User: What is the target?

Expert: It is isoleucine--tRNA ligase, the enzyme that loads isoleucine onto its tRNA, from a marine sediment metagenome. The sequence may cover just one domain.

User: Where does the binder sit, given these sequences?

Target: MPGYVVSSEGNYAVAVPTEISPELASEGMAREIVHRLQIMRRSAGFDIADYIVTYYQGEAYVRQVMEEFADYIKQETLSKELVEGVPEEDVFTESHKLGGYDILLGVRKGAVY

Starting binder: NPPEEERRIRDLLFAVAYLYRDFLREEEDEEVVRQIFRIAAKAVLKLNGLPIDEKKIDEAFDLAIEYLRSQ

Predicted complex (target, then binder):
Amino acid sequence: MPGYVVSSEGNYAVAVPTEISPELASEGMAREIVHRLQIMRRSAGFDIADYIVTYYQGEAYVRQVMEEFADYIKQETLSKELVEGVPEEDVFTESHKLGGYDILLGVRKGAVY
Amino acid sequence: NPPEEERRIRDLLFAVAYLYRDFLREEEDEEVVRQIFRIAAKAVLKLNGLPIDEKKIDEAFDLAIEYLRSQ
């Protein structure tokens, strides 16, 4: 059975899993990036079914997360590509700090074929 | 004081915020939320043999709340 410890302070008691791994942090980072990209799609005025190209620039850890979870991120945001780098000036961008890591995200509509 | 230890602390504190994200997002009493986060964060750091730094814990909490509630 996976273990929990109960930690108490004052009037509060919290059950905490004894095994919290770096994978949980990476998964959490990927899910929050997806969430932000989904909001950015709406802010940019894209249709719900539009395919996009997603840009990202950040610290080495951000690159690792984007690479490790690429298929998940692409599927959940309808991204045809995830492109590392600062996009051109016409691309809708937002700067964020997630888990203490700086990340620049950008989205543009993909070419129609 | 290696940079790797600081990174491990930062990543683990983010994982704690992620684990309790629904609670952090939904509970309106910020003092309750902060106390629960502190208890969980201290436990996680102790379990991983890392120093408990209450300043870093509070900084991680403030960042998490700002992000989670900025929708």
């Amino acid at each position: 059975m996976p273990g929990y410890v109960v930690s108490s302070e004052g009037n509060y008691a919290v059950a905490v899993p004894t095994e919290i791994s770096p994978e949980l942090a990476s998964e959490g980072m990927a899910r929050e990036i997806v969430h932000r990209l989904q909001i950015m799609r709406r802010s940019a005025g894209f249709d719900i079914a539009d395919y996009i190209v997603t840009y990202y620039q950040g610290e080495a850890y951000v690159r690792q997360v984007m690479e490790e979870f690429a298929d998940y991120i692409k599927q959940e945001t309808l991204s045809k590509e995830l492109v590392e780098g600062v996009p051109e000036e016409d691309v809708f961008t937002e700067s964020h700090k997630l888990g203490g890591y700086d990340i620049l995200l950008g989205v543009r509509k993909g070419a129609v074929y | 004081n290696p940079p790797e230890e600081e990174r491990r602390i930062r990543d683990l504190l983010f994982a704690v915020a992620y684990l309790y994200r629904d609670f952090l997002r939904e509970e309106e009493d910020e003092e309750v939320v902060r106390q629960i986060f502190r208890i969980a964060a201290k436990a996680v750091l102790k379990l991983n043999g890392l120093p408990i730094d209450e300043k870093k814990i509070d900084e991680a909490f403030d960042l998490a709340i700002e992000y989670l509630r900025s929708q």

Expert: Its three helices cover a site made of the target's helix from Pro22 to Arg36, strands bearing Tyr12 and Val14, and loops around Ile20 and Gly99. All structures and binding effects here are computed, not measured. Each design is compared with the incumbent, the best so far.

User: What do A43V and Y67E do to the starting binder?

Expert: Ala43, in helix 2, touches the target's Val16, and Tyr67, in helix 3, its Glu32 and Leu98. The pair is predicted to be neutral. Val43 keeps its partner, while Glu67 hydrogen-bonds to the target's Gly99 and Gly100 backbone. The binder's Arg10 leaves that loop, perhaps offsetting the gain.

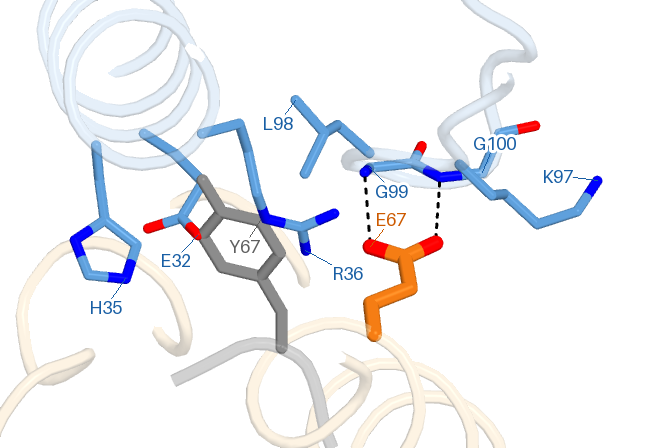
Y67E near the target's Glu32, Leu98 and Gly99, with the old side chain gray, the new one orange and target residues blue. Throughout, dashed lines are the polar contacts of just the one model drawn; the text follows the consensus of the predictions, so the two can differ.

User: What about F14L with Y20R?

Expert: Both are in helix 1. Phe14 lies against the target's Ala25, Gly28, Met29 and Gly99; Tyr20 touches its Val14 and hydrogen-bonds to its Ala15 backbone. Predicted binding is weaker. No reliable pose emerges, so blaming the loss of two aromatic rings is only an inference.

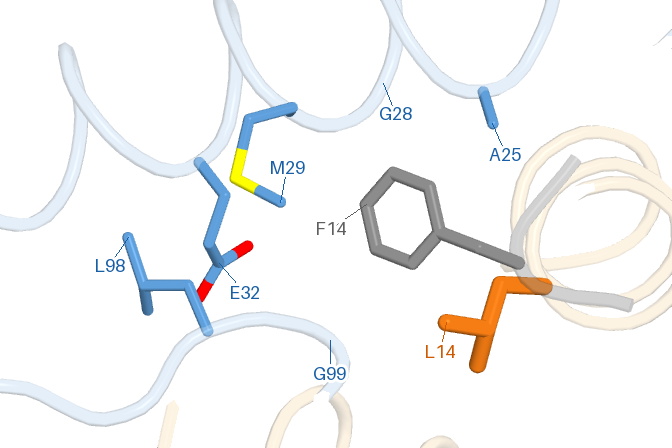
F14L beside the target's Ala25, Gly28 and Met29.

User: And Q35M with S70T?

Expert: Gln35, in helix 2, rests against the target's Tyr12, and Ser70, in helix 3, hydrogen-bonds to its Arg36. Predicted binding is essentially unchanged. Met35 keeps the ring contact and Thr70 only grazes Arg36, suggesting that the hydrogen bond matters little.

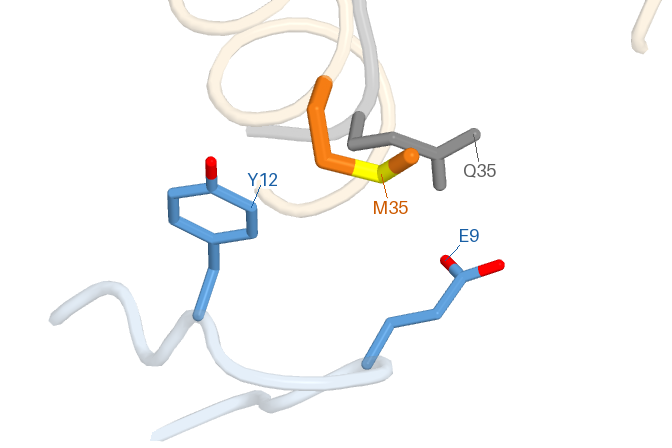
Q35M near the target's Glu9 and Tyr12.

User: How do Y67K and S70E fare?

Expert: They replace the ring against the target's Glu32 and Leu98 and the hydroxyl bonded to its Arg36. The calculation is indifferent. Lys67 retains only Leu98, and Glu70 forms a salt bridge with Arg36. Exposed charge pairs often add little, since water competes for them.

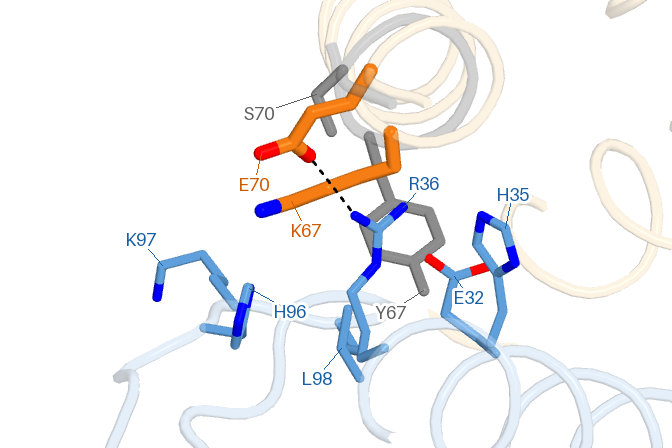
Y67K and S70E near the target's Glu32, Arg36 and Leu98.

User: What follows from L12M and Q71R?

Expert: Leu12, in helix 1, brushes the target's Ile20, and the terminal Gln71 skims its His35. Affinity is expected to stay about level. Met12 meets Ile20 more fully, while Arg71 remains peripheral, probably too small a change to matter.

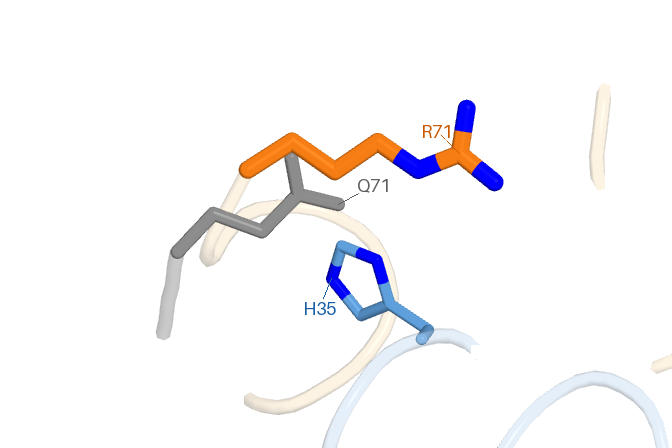
Q71R beside the target's His35.

User: And I39V with Y67I?

Expert: Ile39, in helix 2, spans the target's Ser7, Glu9, Tyr12 and Val14, while Tyr67 meets its Glu32 and Leu98. The calculation disfavors this design. Its pose is too uncertain for contacts to explain why.

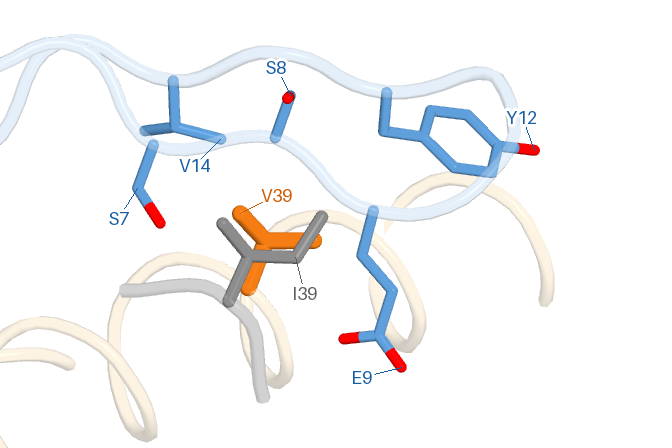
I39V near the target's Ser7, Tyr12 and Val14.

User: What if Y67M accompanies S70E?

Expert: Again, Tyr67 starts against the target's Glu32 and Leu98, and Ser70 bonded to its Arg36. The predicted effect is neutral. Met67 preserves both contacts and Glu70 pairs with Arg36, so the ring seems dispensable in this incumbent.

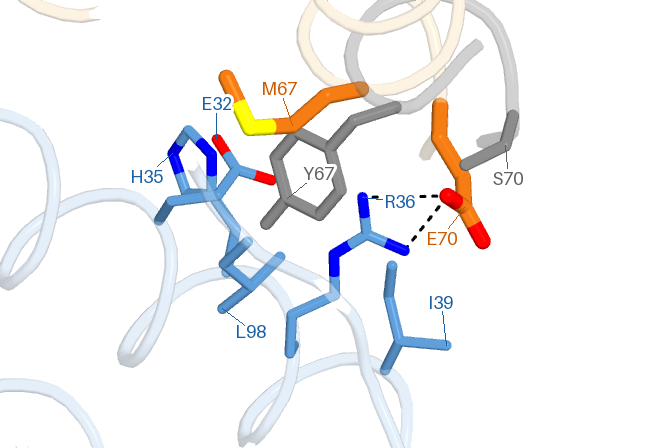
Y67M and S70E near the target's Glu32, Arg36 and Leu98.

User: How about R7E and I39A?

Expert: Arg7, in helix 1, hardly reaches the target's Tyr101; Ile39 covers the strand patch around its Tyr12 and Val14. Predicted binding holds steady. Glu7 stays marginal, and Ala39 contacts the target's Ser7 and Ser8, its backbone hydrogen-bonding to Ser7. The binder's Gln35 and Arg38 reach the target's Glu9, possibly compensating for the smaller side chain.

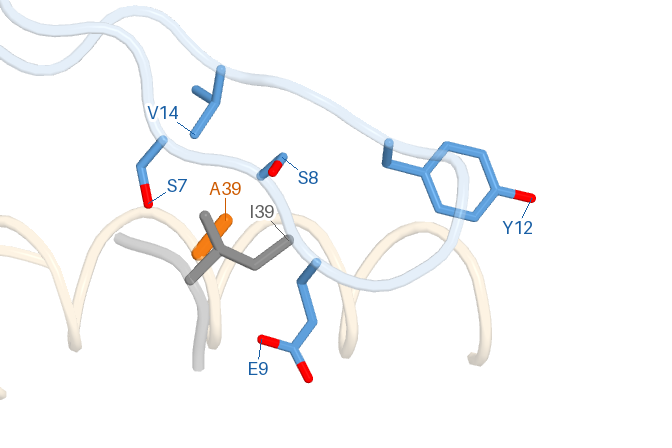
I39A near the target's Ser7, Ser8 and Glu9.

User: What do D11Q and L19V do?

Expert: In helix 1, Asp11 hydrogen-bonds to the target's Tyr101 and Leu19 touches its Pro17. Together the mutations are predicted to strengthen binding greatly, giving a new incumbent. Gln11 meets the target's Tyr61, and Val19 adds its Ile20. The binder's Arg10 gains a salt bridge to the target's Glu59, and Leu12 reaches its Ser21 and Pro22. Removing a negative charge may ease the approach to Glu59, though neither mutation is isolated.

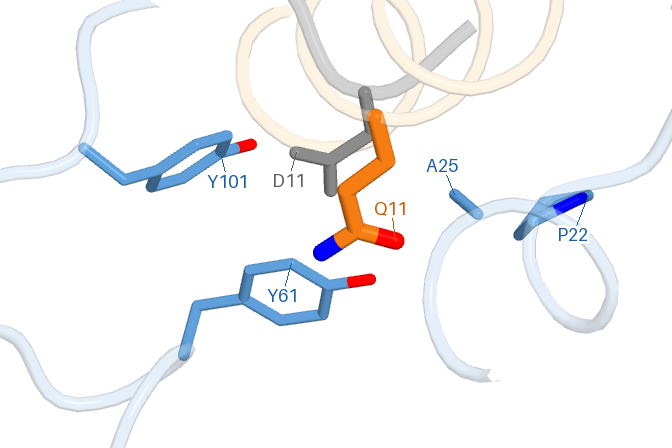
D11Q near the target's Tyr61 and Tyr101.

User: With those carried forward, what about Q35L and L63F?

Expert: Gln35 touches the target's Tyr12, and Leu63, in helix 3, its Gly99 and Gly100. This design is predicted to be neutral. Leu35 keeps Tyr12 and Phe63 adds the target's Lys97, but the binder's Val19 and Ile39 each lose a partner, perhaps evening things out.

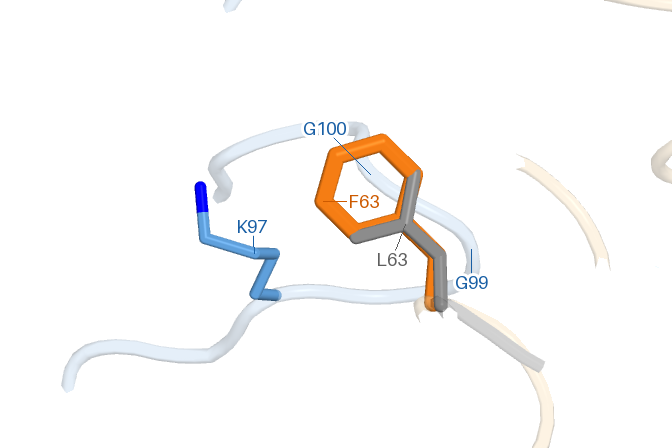
L63F beside the target's Lys97, Gly99 and Gly100.

User: And A15I with V32L?

Expert: Ala15, in helix 1, faces the target's Ala25, and Val32, in helix 2, its Tyr12. The mutations are expected to reduce affinity. Leu32 retains Tyr12 and Ile15 adds the target's Ile20 and Leu24, yet the binder's Arg10 cedes its salt bridge to Arg7. Extra bulk may unsettle helix 1.

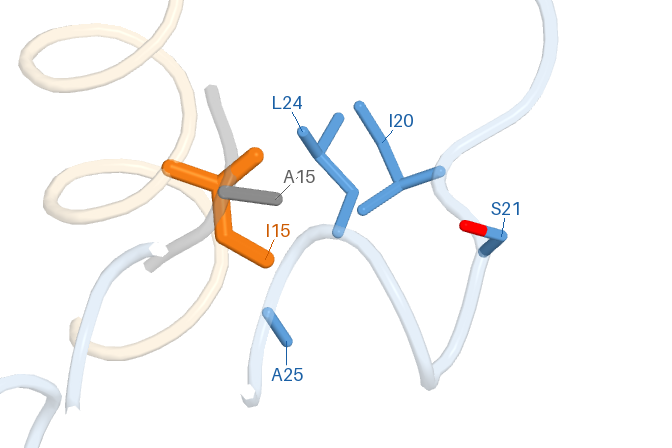
A15I near the target's Ile20, Leu24 and Ala25.

User: How do Y18D and S70V compare?

Expert: Tyr18, in helix 1, lies across the target's Leu24, Gly28 and Arg31; Ser70 now only brushes its Arg36. The pair is predicted to be strongly deleterious. Asp18 forms a salt bridge with Arg31 but loses Leu24, and Val70 leans on Arg36. A charge pair probably cannot replace the ring's broad coverage.

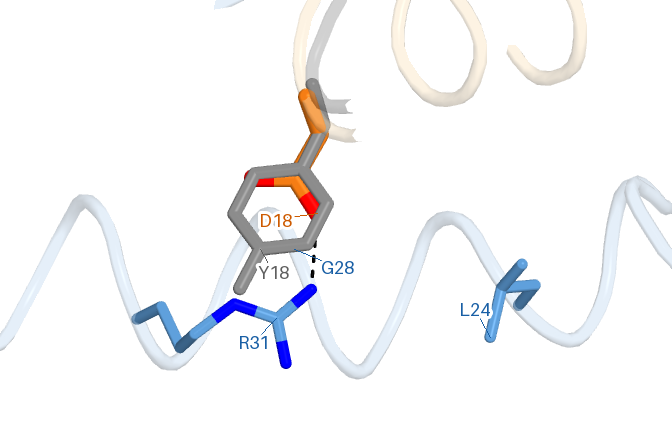
Y18D near the target's Leu24, Gly28 and Arg31.

User: What happens with Q35N and Y67L?

Expert: Gln35 meets the target's Tyr12, and Tyr67 its Glu32, Arg36, Leu98 and Gly99. Predicted binding is much weaker. Asn35 keeps its partner, but Leu67 loses Gly99 and the binder's Leu63 leaves that loop. Looser loop contact may contribute, as may asparagine's poor helix propensity, but such modest contact changes hardly explain the size.

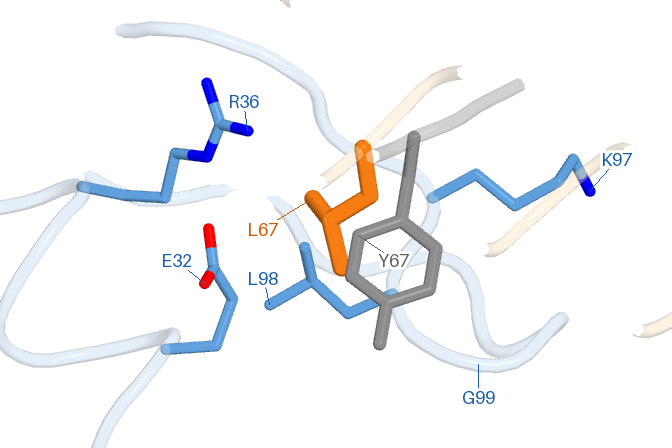
Y67L near the target's Glu32, Leu98 and Gly99.

User: And F14N with I36M?

Expert: Phe14 bridges the target's Ala25, Met29, Gly99 and Tyr101, while Ile36, in helix 2, touches its Val14. The calculation strongly disfavors them. Met36 keeps Val14, but Asn14 holds only Gly99, with a hydrogen bond, and the binder's Arg10 loses its salt bridge. A small polar side chain probably leaves this largely nonpolar pocket underfilled.

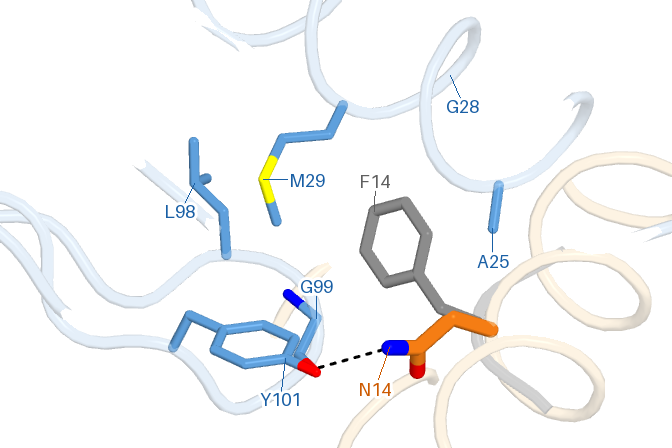
F14N near the target's Met29, Gly99 and Tyr101.

User: What about F14L with L47V?

Expert: Phe14 occupies that same pocket, and Leu47, in helix 2, touches the target's Thr18. A large drop in affinity is expected. Leu14 keeps the target's Gly99 and Tyr101 but loses its Ala25 and Met29, and Val47 makes no lasting contact. Both replacements seem to lack reach.

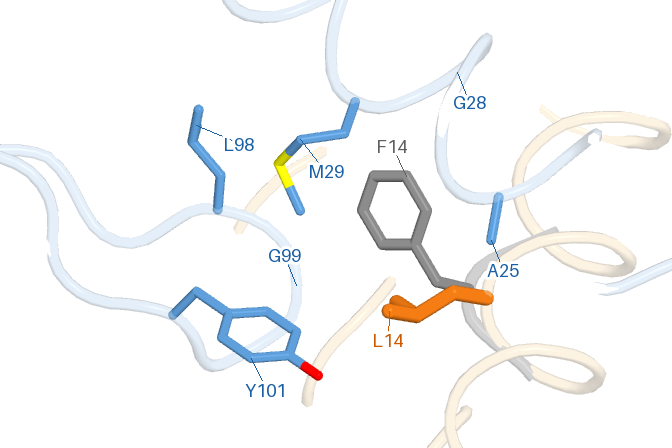
F14L near the target's Ala25, Met29 and Tyr101.

User: What do A15G and L63N do?

Expert: Ala15 faces the target's Ala25, and Leu63 its Gly99 and Gly100. The calculation favors this design, which becomes the incumbent. Gly15 only grazes the target, and Asn63 keeps both glycines. The binder's Gln11 gains a backbone hydrogen bond with the target's Tyr101, and Tyr18 trades the target's Leu24 for Glu32. Less bulk at position 15 may let helix 1 settle, though the credit cannot be divided.

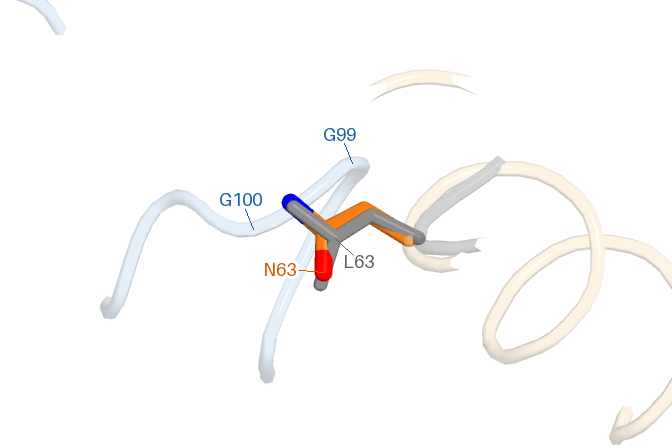
L63N beside the target's Gly99 and Gly100.

User: From there, how do R10E and F14Y fare?

Expert: Arg10 pairs with the target's Glu59, hydrogen-bonds to its Gly100 backbone and touches its Tyr101; Phe14 meets its Gly28, Met29 and Gly99. The mutations are predicted to weaken binding sharply. The pose shifts: Tyr14 gains contacts, but the binder's Arg7 takes over Glu59 and Leu12 loses the target's Ser21 and Pro22. Glu59 may repel Glu10, or the added hydroxyl may crowd the pocket.

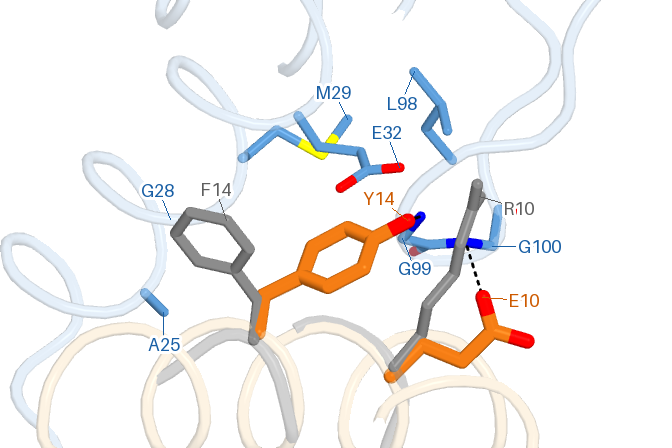
F14Y and R10E near the target's Met29, Gly99 and Gly100, with the old binder laid onto the new pose.

User: And N48H with L68Y?

Expert: Asn48, in helix 2, hydrogen-bonds to the target's Ile20 backbone, while Leu68, in helix 3, has no lasting partner. The pair is predicted to be beneficial and is kept. His48 preserves the bond and adds the target's Ser21, and Tyr68 touches and hydrogen-bonds to its Glu32. Both rings plausibly help by extending the interface with polar groups that find partners.

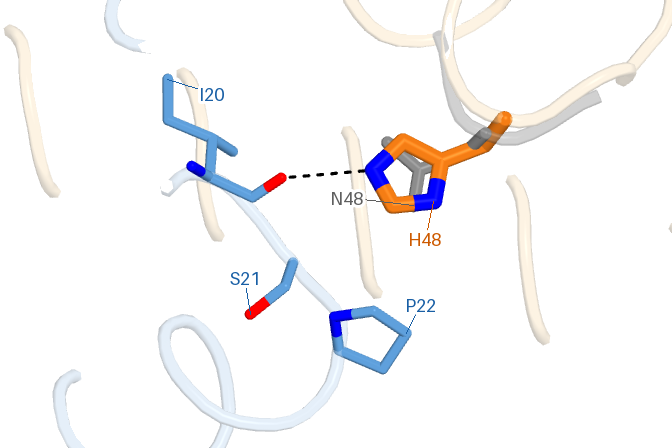
N48H near the target's Ile20, Ser21 and Pro22.

User: Which design is best overall?

Expert: This latest incumbent, carrying D11Q, A15G, L19V, N48H, L63N and L68Y. Its modelled interface is confident, and its predicted binding is far stronger than the starting binder's.

Final binder: NPPEEERRIRQLLFGVAYVYRDFLREEEDEEVVRQIFRIAAKAVLKLHGLPIDEKKIDEAFDNAIEYYRSQ

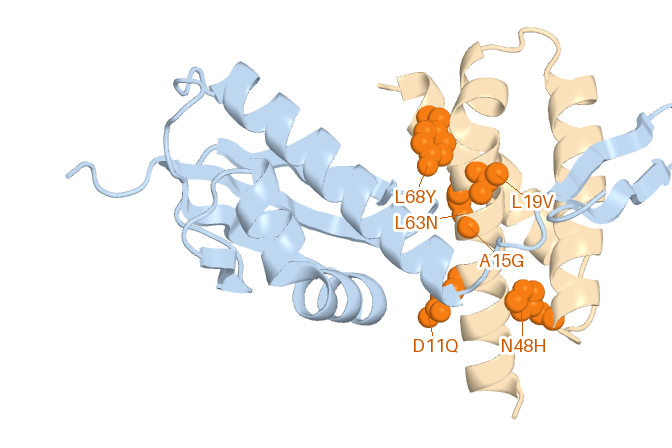
The final complex, with the target pale blue, the binder pale orange and side chains that differ from the start as orange spheres.

User: What does this target want from a binder?

Expert: Since mutations come in pairs, single-position lessons are inferences. In helix 1, the predictions favor Phe14 between the target's Met29 and Gly99, aromatic Tyr18 over its Gly28, and positive Arg10 by its Glu59. They also favor neutral Gln11, tiny Gly15 and compact Val19.

In helix 2, the favored design sets nonpolar Ile36, Ile39, Ala43 and Leu47 against the target's strands, with His48 bonding to its Ile20 backbone. In helix 3, Asn63 meets the target's Gly100, and Tyr67 and Tyr68 offer hydroxyls to its Glu32.

The calculation disfavors designs that replace Phe14, put acids at binder positions 10 or 18, enlarge position 15 or shorten Leu47. Extra contacts or a new salt bridge alone do not ensure stronger predicted binding.